# Minibinder substitutions against a stress-response A/B barrel protein

The target is a stress-response A/B barrel domain-containing protein from Agaricomycetes, possibly a single domain of it.

Target sequence: MGIYHIVLIKFTAGTADEEIERWKEAALGLQEKIPVIKKVEVGKKIPHPFDQGWDNAVIFHFGGVDEMQSYFPHHEHIAYQKAFSSIIQDRLCFDFDVE

Starting binder sequence: GVTITATAEDKEDEDGNEYKLVTVDIDGETMEASYLYKDGPNSKDDFQAQIYILDAIVNRLEEDGRDDLIVPVGIAVMAAFGYQ

Co-folded model of the target and the binder:
């Protein structure tokens, strides 16, 4: 049983590449800070005509819904969100279960 | 058993300033947290409001020695954000 918490991100216009790299490092670092996260994946966008302008994605893998729900109010997750909220123009969150 | 409910609403103060207010009730005892919008309610400011309000509520629960409630309260607050 596995839950994938998928977040698509549009960055604020003019965000420096260095800040985007810091965001990637911080997102990956959550895996070490929050034990319920099985894996974090973040990569490089491959442009697609139907991508609707989303700039990147991060994928969090959890063992179950309870684990994912405990992640949302976790101090390290909130700190991560606060640190990067100014460079995030928009998000789309999609969760699904892979049997 | 603990009974937890949460509501979230966008409000305006006496001076016309817009803010988000979250009220959490835990077995009849309430706590509130709010966030003053900078440019009015839009997706970016709404995200910041949600983050900062959730942070304030989690910190208050810790100060009260109720870390056991962080997850169930957090879930209730997140659900309230989705029903606006």
């Amino acid at each position: 049983m596995g839950i994938y918490h998928i977040v698509l991100i549009k960055f604020t216009a003019g965000t420096a590449d260095e800040e985007i790299e810091r965001w990637k490092e911080a997102a990956l670092g959550l895996q070490e800070k929050i034990p319920v996260i099985k894996k974090v994946e973040v990569g490089k966008k491959i442009p697609h005509p139907f991508d609707q302008g989303w700039d990147n994605a991060v994928i969090f893998h959890f063992g179950g819904v309870d684990e994912m729900q405990s992640y949302f109010p976790h101090h390290e997750h909130i700190a991560y969100q606060k640190a990067f909220s100014s460079i995030i123009q928009d998000r789309l969150c999609f969760d699904f279960d892979v049997e | 058993g603990v009974t937890i409910t949460a509501t979230a609403e966008d409000k305006e103060d006496e001076d016309g300033n817009e803010y988000k207010l979250v009220t959490v009730d835990i077995d009849g005892e309430t706590m509130e947290a709010s966030y003053l919008y900078k440019d009015g309610p839009n997706s970016k400011d709404d995200f910041q409001a949600q983050i900062y309000i959730l942070d304030a509520i989690v910190n208050r629960l810790e100060e009260d020695g109720r870390d056991d409630l962080i997850v169930p309260v957090g879930i209730a607050v997140m659900a309230a954000f989705g029903y606006q």

All structures and binding outcomes here are computed predictions, with no affinity measurements behind them.

## 1. Phe47→Ala + Gln48→Glu + Ile51→Asp + Ile70→Val

Computed binding goes down sharply relative to the template (the best design so far, here the starting binder), and no reliable complex emerges. In the template's first helix, Phe47 rests against target Gln81, Ser85, Ile88 and Arg91, Gln48 hydrogen-bonds to target Ser85, and Ile51 meets target Gln81 and Lys82. Ile70, in the second helix, touches target Pro73. Removing nonpolar bulk while adding charge plausibly disrupts this fit, but no single substitution can be blamed.

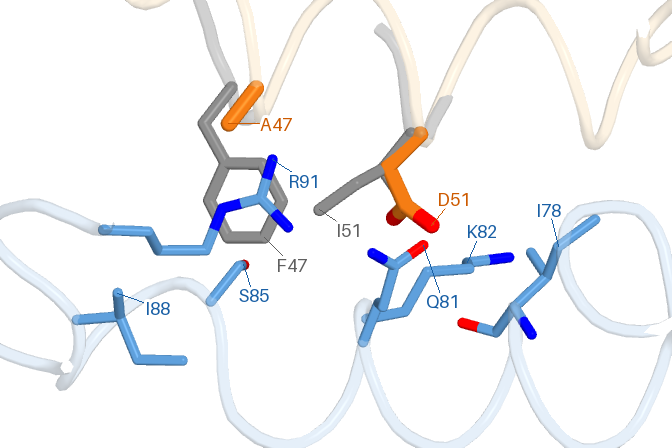
Phe47→Ala and Ile51→Asp overlaid on the template's pose near target Gln81, Lys82, Ser85 and Arg91, with old side chains gray, new ones orange and target residues blue. Only one of the repeated predictions is pictured each time, with dashes for its possible hydrogen bonds; some don't hold up in repeat predictions, and the text doesn't count them.

## 2. Ile51→Gln

This substitution is predicted to diminish binding. Binder residue 51 keeps its contact with target Gln81 but loses Lys82. Binder Lys44 also loses its hydrogen bond to the target Ser86 backbone, and binder Phe47 leaves target Ile88. A branched hydrocarbon probably suits the aliphatic stems of the target's Gln81 and Lys82 better than a flexible amide does.

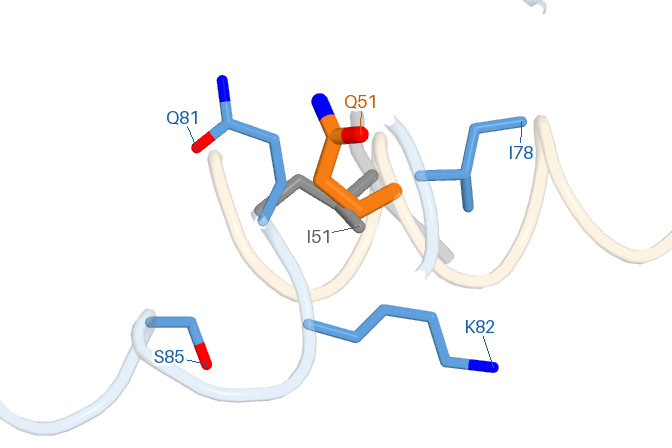
Ile51→Gln beside target Ile78, Gln81, Lys82 and Ser85.

## 3. Ser43→Pro + Asp55→Thr + Gly74→Thr + Ile75→Ala

The combination is computed to be strongly unfavorable, with no dependable placement on the target. In the template's first helix, Ser43 grazes target Gln89 and Asp90, while Asp55 lies against target Ile78 and forms a salt bridge with Lys82. In the second, Gly74 skims target Pro73 and Ile75 contacts target Gln69. Lost charge pairing, lost packing or an altered backbone could each contribute.

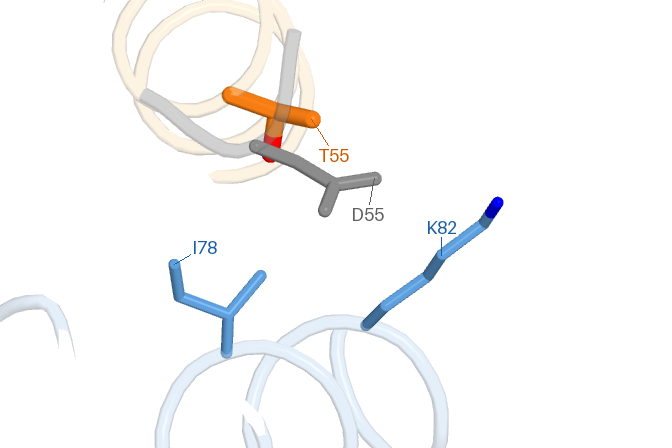
Asp55→Thr with target Ile78 and Lys82.

## 4. Asp55→Thr

Alone, this substitution sends computed binding down steeply and leaves the complex uncertain. Threonine cannot replace the binder's salt bridge to target Lys82, and its β-branched shape is less suited to a helix. The carboxylate is probably an anchor, and this change could by itself account for the result of mutant 3.

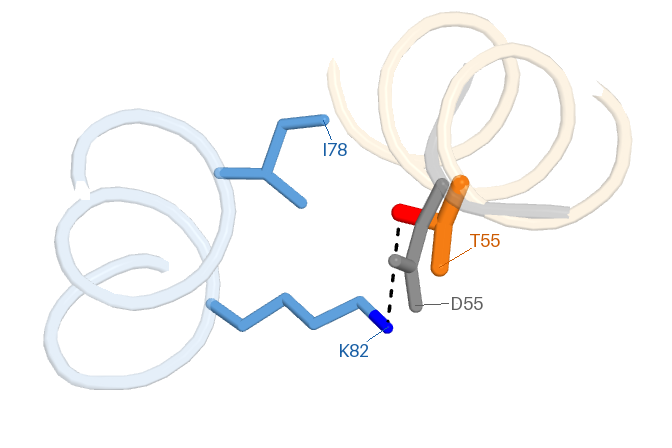
The single substitution Asp55→Thr next to target Ile78 and Lys82.

## 5. Lys44→Tyr + Tyr52→Asp + Asp55→Asn + Val71→Glu

Together these are predicted to diminish binding greatly, and no convincing pose is found. In the template, Lys44 hydrogen-bonds to the target Ser86 backbone, Tyr52 and Asp55 both engage target Lys82, and Val71 touches target Ser70. Asparagine keeps aspartate's shape without its charge. The new binder Asp52 does not rescue the mutant, although the other changes prevent a clean test of moving the charge.

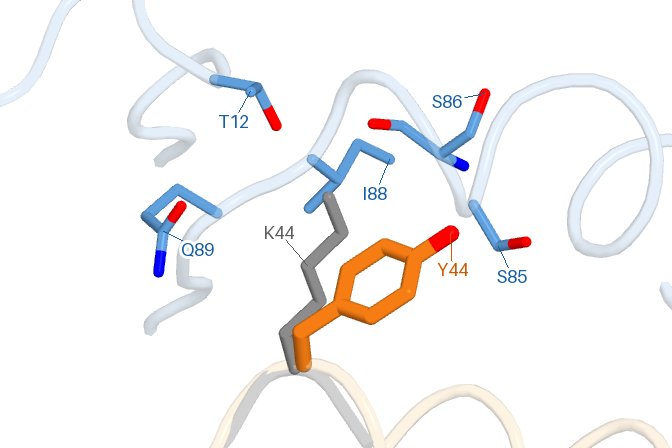
Lys44→Tyr overlaid on the template's pose near target Thr12, Ser85, Ser86, Ile88 and Gln89.

## 6. Lys44→Val + Gln48→Phe + Asp55→Ser + Val58→Ile

Computed binding drops heavily, and the docking is unreliable. The binder gives up the side chains that hydrogen-bond to target Ser86 and Ser85 and pair with Lys82. Binder position 58, which contacts target His75 in the template, grows slightly. The added hydrophobic surface appears not to compensate for the lost polar interactions.

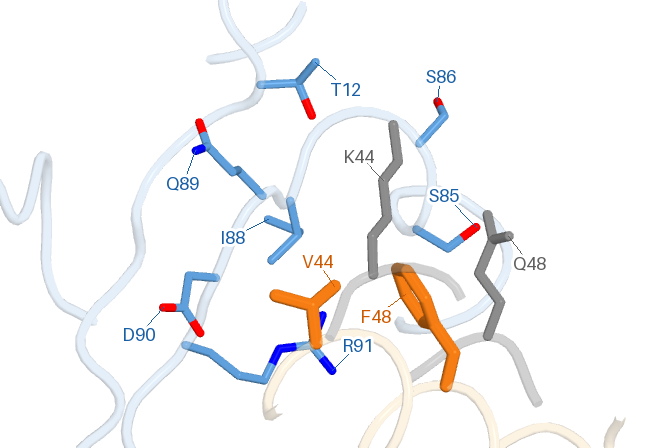
Lys44→Val and Gln48→Phe near target Ser85, Ser86, Ile88 and Gln89.

## 7. Glu62→Lys

Computed binding is essentially unchanged, and the template is retained. Glu62, in the binder's first helix, hydrogen-bonds to target His75 and lies against it, whereas lysine only brushes it. Binder Val58 gains a contact with target Ile78. Tolerance of a charge reversal suggests that this hydrogen bond contributes little, or that the new contact offsets its loss.

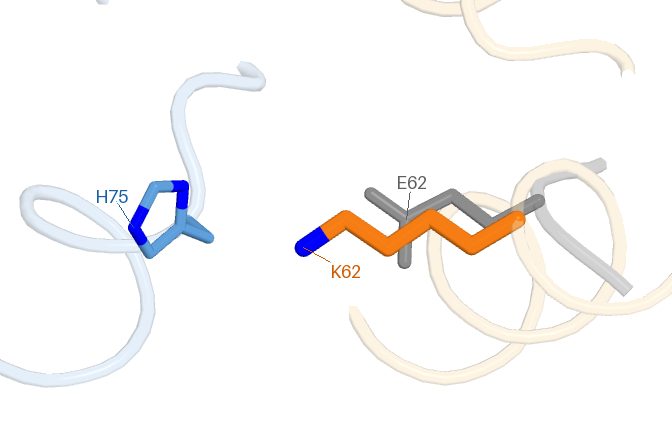
Glu62→Lys beside target His75.

## 8. Phe47→Asp + Ile51→Gly + Asp55→Ser + Val71→Glu

This set is computed to be highly unfavorable and yields no credible complex. It strips the binder's first helix of the ring, branched side chain and carboxylate that cover the target from Ile78 to Arg91. Glycine may also loosen that helix, and Glu71 puts a charge where the binder meets target Ser70.

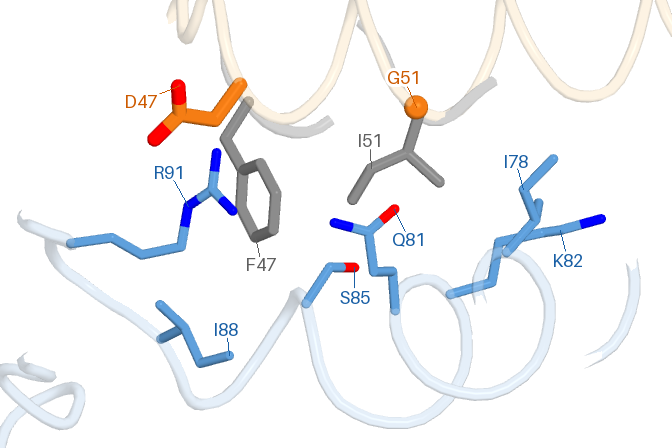
Phe47→Asp and Ile51→Gly overlaid on the template's pose near target Gln81, Lys82, Ser85, Ile88 and Arg91.

## 9. Gln48→Leu + Asp55→Asn + Glu62→Lys + Val71→Ala

Computed binding goes far down, with the binder's position unresolved. Leu48 cannot supply the side-chain hydrogen bond to target Ser85, Asn55 cannot form a salt bridge with target Lys82, and Ala71 offers target Ser70 less surface. Because Glu62→Lys is neutral alone, the other substitutions are likelier causes.

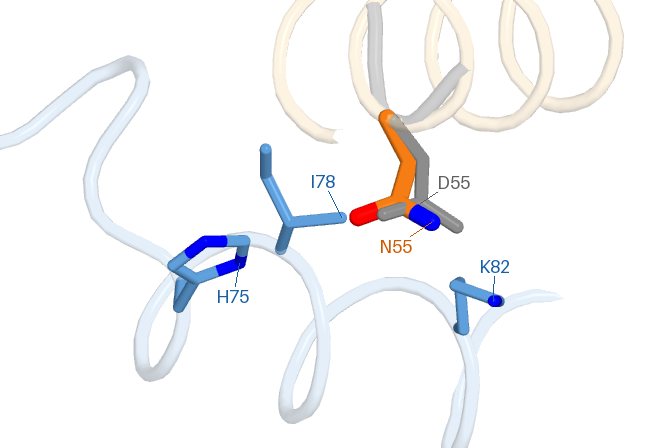
Asp55→Asn overlaid on the template's pose near target His75, Ile78 and Lys82.

## 10. Gln48→Glu + Ile51→Asp + Asp55→Thr + Glu62→Lys

The mutant is predicted to diminish binding severely and has no trustworthy pose. It carries Asp55→Thr, which has a similar effect alone. New carboxylates at binder positions 48 and 51, which face target Ser85, Gln81 and Lys82 in the template, do not make up for it. Negative charge probably needs precise placement.

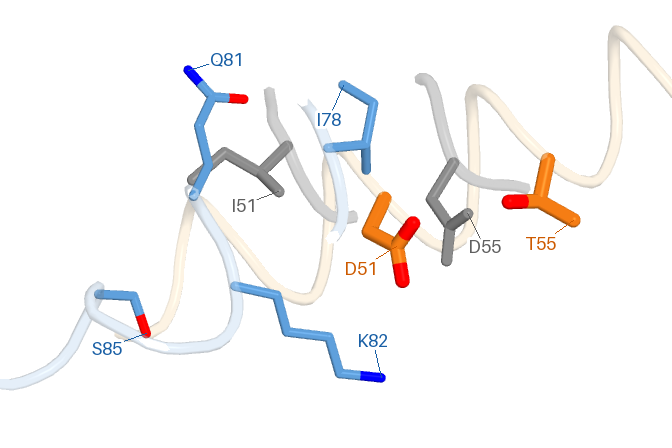
Ile51→Asp and Asp55→Thr near target Ile78, Gln81, Lys82 and Ser85.

## 11. Glu12→Val

Computed binding goes up, and this mutant becomes the template. Position 12 lies in the binder's first strand and makes no persistent target contact before or after. Binder Lys44 loses its hydrogen bond and packing with target Ser86, and binder Phe47 loses target Ser85, so the contacts do not explain the gain. Valine's preference for strands may help the binder's fold.

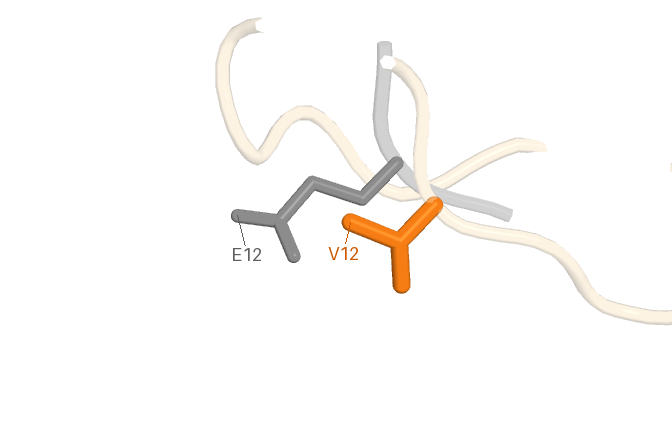
Glu12→Val, with no target residue close enough to be drawn.

## 12. Val71→Ala

Against the new template, this substitution is computed to be unfavorable. Val71, in the binder's second helix, sits against target Ser70, while alanine only grazes target Pro73. The shorter side chain apparently cannot span the gap.

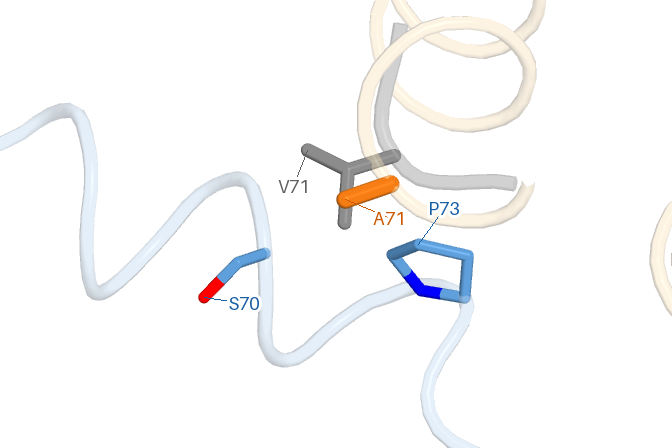
Val71→Ala near target Ser70 and Pro73.

## 13. Asn42→Ser

Computed binding goes down. Neither side chain holds a lasting target contact from this loop just before the binder's first helix. Binder Phe47 gains target Ile88 and binder Asp55 gains packing against target Lys82, while binder Val58 loses target His75. These mixed changes offer no clear explanation.

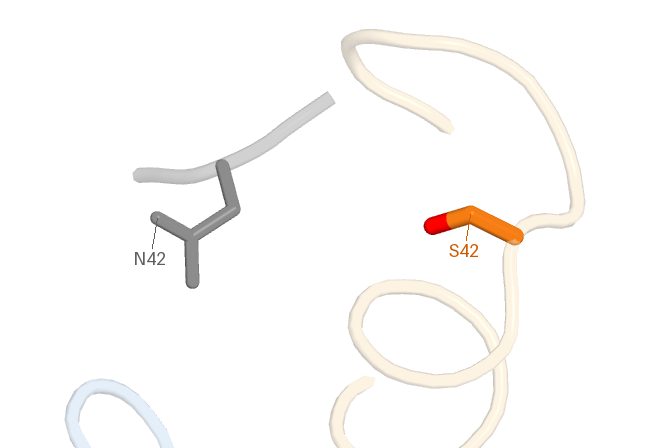
Asn42→Ser, with the old binder overlaid on the new pose and no target residue close enough to be drawn.

## 14. Asn42→Ala + Phe47→Asp + Asp55→Ser + Val58→Ile

A large fall in computed binding follows, with no reliable arrangement of the two chains. The binder loses both the Phe47 ring, set against target Gln81 and Arg91, and the Asp55 salt bridge to target Lys82. These probable losses obscure any effect of binder Ala42 in the loop or of binder Ile58 near target His75.

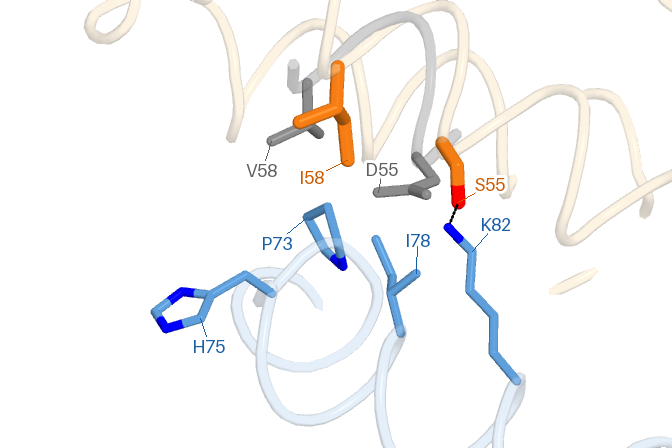
Val58→Ile and Asp55→Ser near target Pro73, His75, Ile78 and Lys82.

## 15. Gln48→Thr + Ile51→Ser + Leu54→Trp + Asp55→Trp

These substitutions are computed to be very unfavorable, and the pose is indeterminate. In the template, Gln48 lightly meets target Ser85, Ile51 contacts target Gln81, and Leu54 covers target Pro73 and Ile78. Adjacent tryptophans may crowd the target surface around Ile78, and the salt bridge to target Lys82 is again removed.

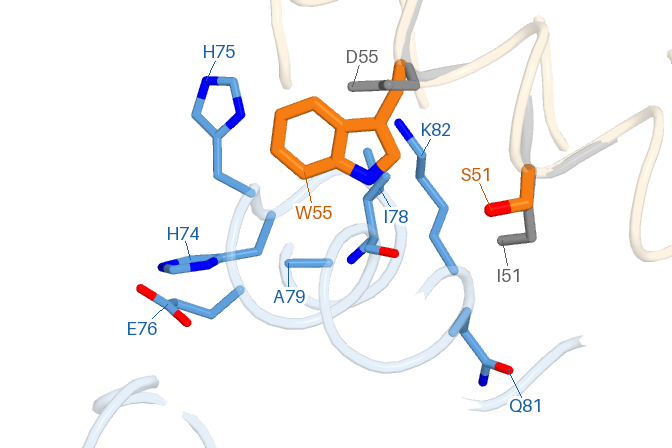
Asp55→Trp and Ile51→Ser overlaid on the template's pose near target His75, Ile78, Gln81 and Lys82.

## 16. Thr30→Glu + Tyr35→Trp + Ile75→Val + Met78→Leu

This combination is predicted to boost binding, and all four substitutions join Val12 in the template. Positions 30 and 35, in the binder's third strand, have no stable target contact. In its second helix, Val75 preserves the contact with target Gln69 and Leu78 preserves that with target Phe72.

Elsewhere, binder Ser43 gains a hydrogen bond to the target Gln89 backbone, and binder Lys44 and Phe47 regain packing against target Ser86 and Ser85, respectively. Binder Leu54 loses target Pro73, and binder Val58 loses its firm contact with target His75. The first helix may seat better at its N-terminal end, but no individual substitution can be credited.

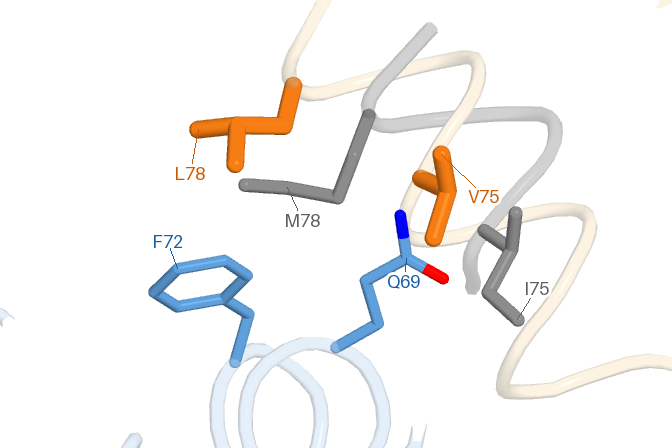
Met78→Leu and Ile75→Val beside target Gln69 and Phe72.

## 17. Val58→Gln

Computed binding goes down markedly, and the pose shifts. Binder Val58 only skims target Pro73, His75 and Ile78, whereas glutamine hydrogen-bonds to the Pro73 backbone and presses against His75. Binder Leu78 and Tyr83 gain target Pro73 and Phe72, respectively. However, the binder loses its Ser43 hydrogen bond to target Gln89, along with Lys44 and Phe47 packing against target Ser86 and Ser85. The longer side chain may lever the helix away from its other contacts.

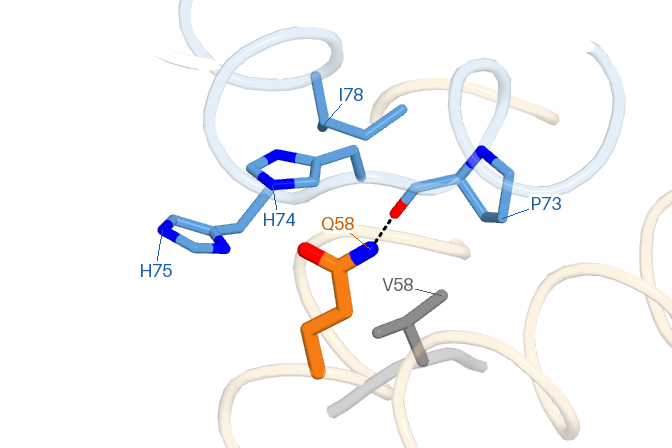
Val58→Gln near target Pro73, His74, His75 and Ile78.

## 18. Lys44→Asn + Phe47→Asp + Asp55→Gly + Val71→His

The set is predicted to diminish binding drastically, leaving no well-defined complex. In the template, Lys44 contacts target Ser86 and Gln89, and Val71 contacts target Gln69 and Ser70. Changing both while removing the binder's Phe47 ring and Asp55 carboxylate probably undermines the interface along both helices.

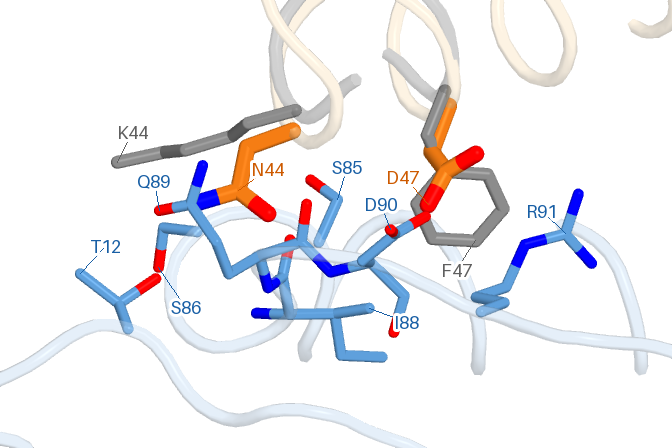
Lys44→Asn and Phe47→Asp overlaid on the template's pose near target Ser85, Ser86, Ile88, Gln89 and Arg91.

## 19. Leu54→Ile

Computed binding holds about level, and the template keeps leucine. Binder Leu54 contacts target Ile78, while isoleucine contacts target Pro73 instead. The exchange of one nonpolar contact for another appears roughly even.

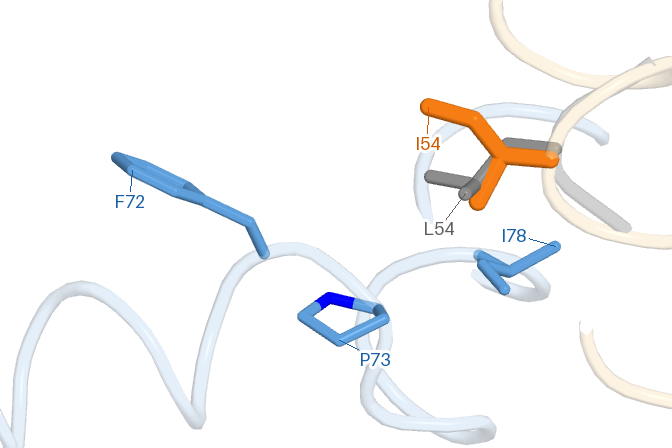
Leu54→Ile near target Phe72, Pro73 and Ile78.

## The resulting design

The best design is mutant 16, carrying Glu12→Val + Thr30→Glu + Tyr35→Trp + Ile75→Val + Met78→Leu. Its computed binding is far above that of the starting binder, and its interface is predicted with confidence.

Final binder sequence: GVTITATAEDKVDEDGNEYKLVTVDIDGEEMEASWLYKDGPNSKDDFQAQIYILDAIVNRLEEDGRDDLIVPVGVAVLAAFGYQ

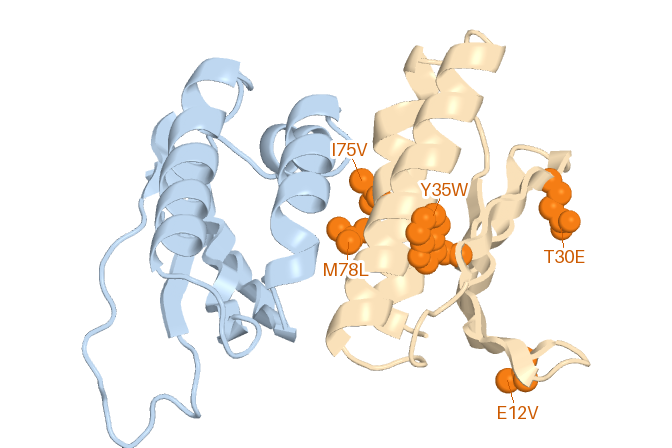
The whole final complex, with the target pale blue, the binder pale orange and side chains that differ from the start as orange spheres.

## What the predictions favor against this target

The predictions favor a binder helix running along the target from His75 to Arg91. The clearest preference is for binder Asp55, paired with target Lys82. Every mutant lacking it shows a large drop in computed binding, although only threonine is tested alone. Nonpolar side chains surround it: Ile51 against target Gln81 and Lys82, leucine or isoleucine at 54 near target Ile78 and Pro73, and a compact Val58.

Binder Phe47 supplies a broad aromatic face to target Gln81, Ser85, Ile88 and Arg91. Binder Ser43 and Gln48 hydrogen-bond to target Gln89 and Ser85, respectively, while binder Lys44 meets target Ser86 and Gln89, and binder Tyr52 flanks target Lys82. The individual value of these residues is less certain, since they change only in combinations. Binder position 62 accepts glutamate or lysine.

On the binder's second helix, the predictions favor aliphatic Ile70, Val71, Val75 and Leu78 against the target stretch from Gln69 to Pro73. Away from the interface, they prefer binder Val12 to glutamate and Asn42 to serine.

The changes to avoid are removing the charge at binder position 55, placing glutamine at 51 or 58, shortening Val71, and altering several first-helix contacts at once. A new hydrogen bond is a poor trade in these models when it comes with displacement of the rest of the helix.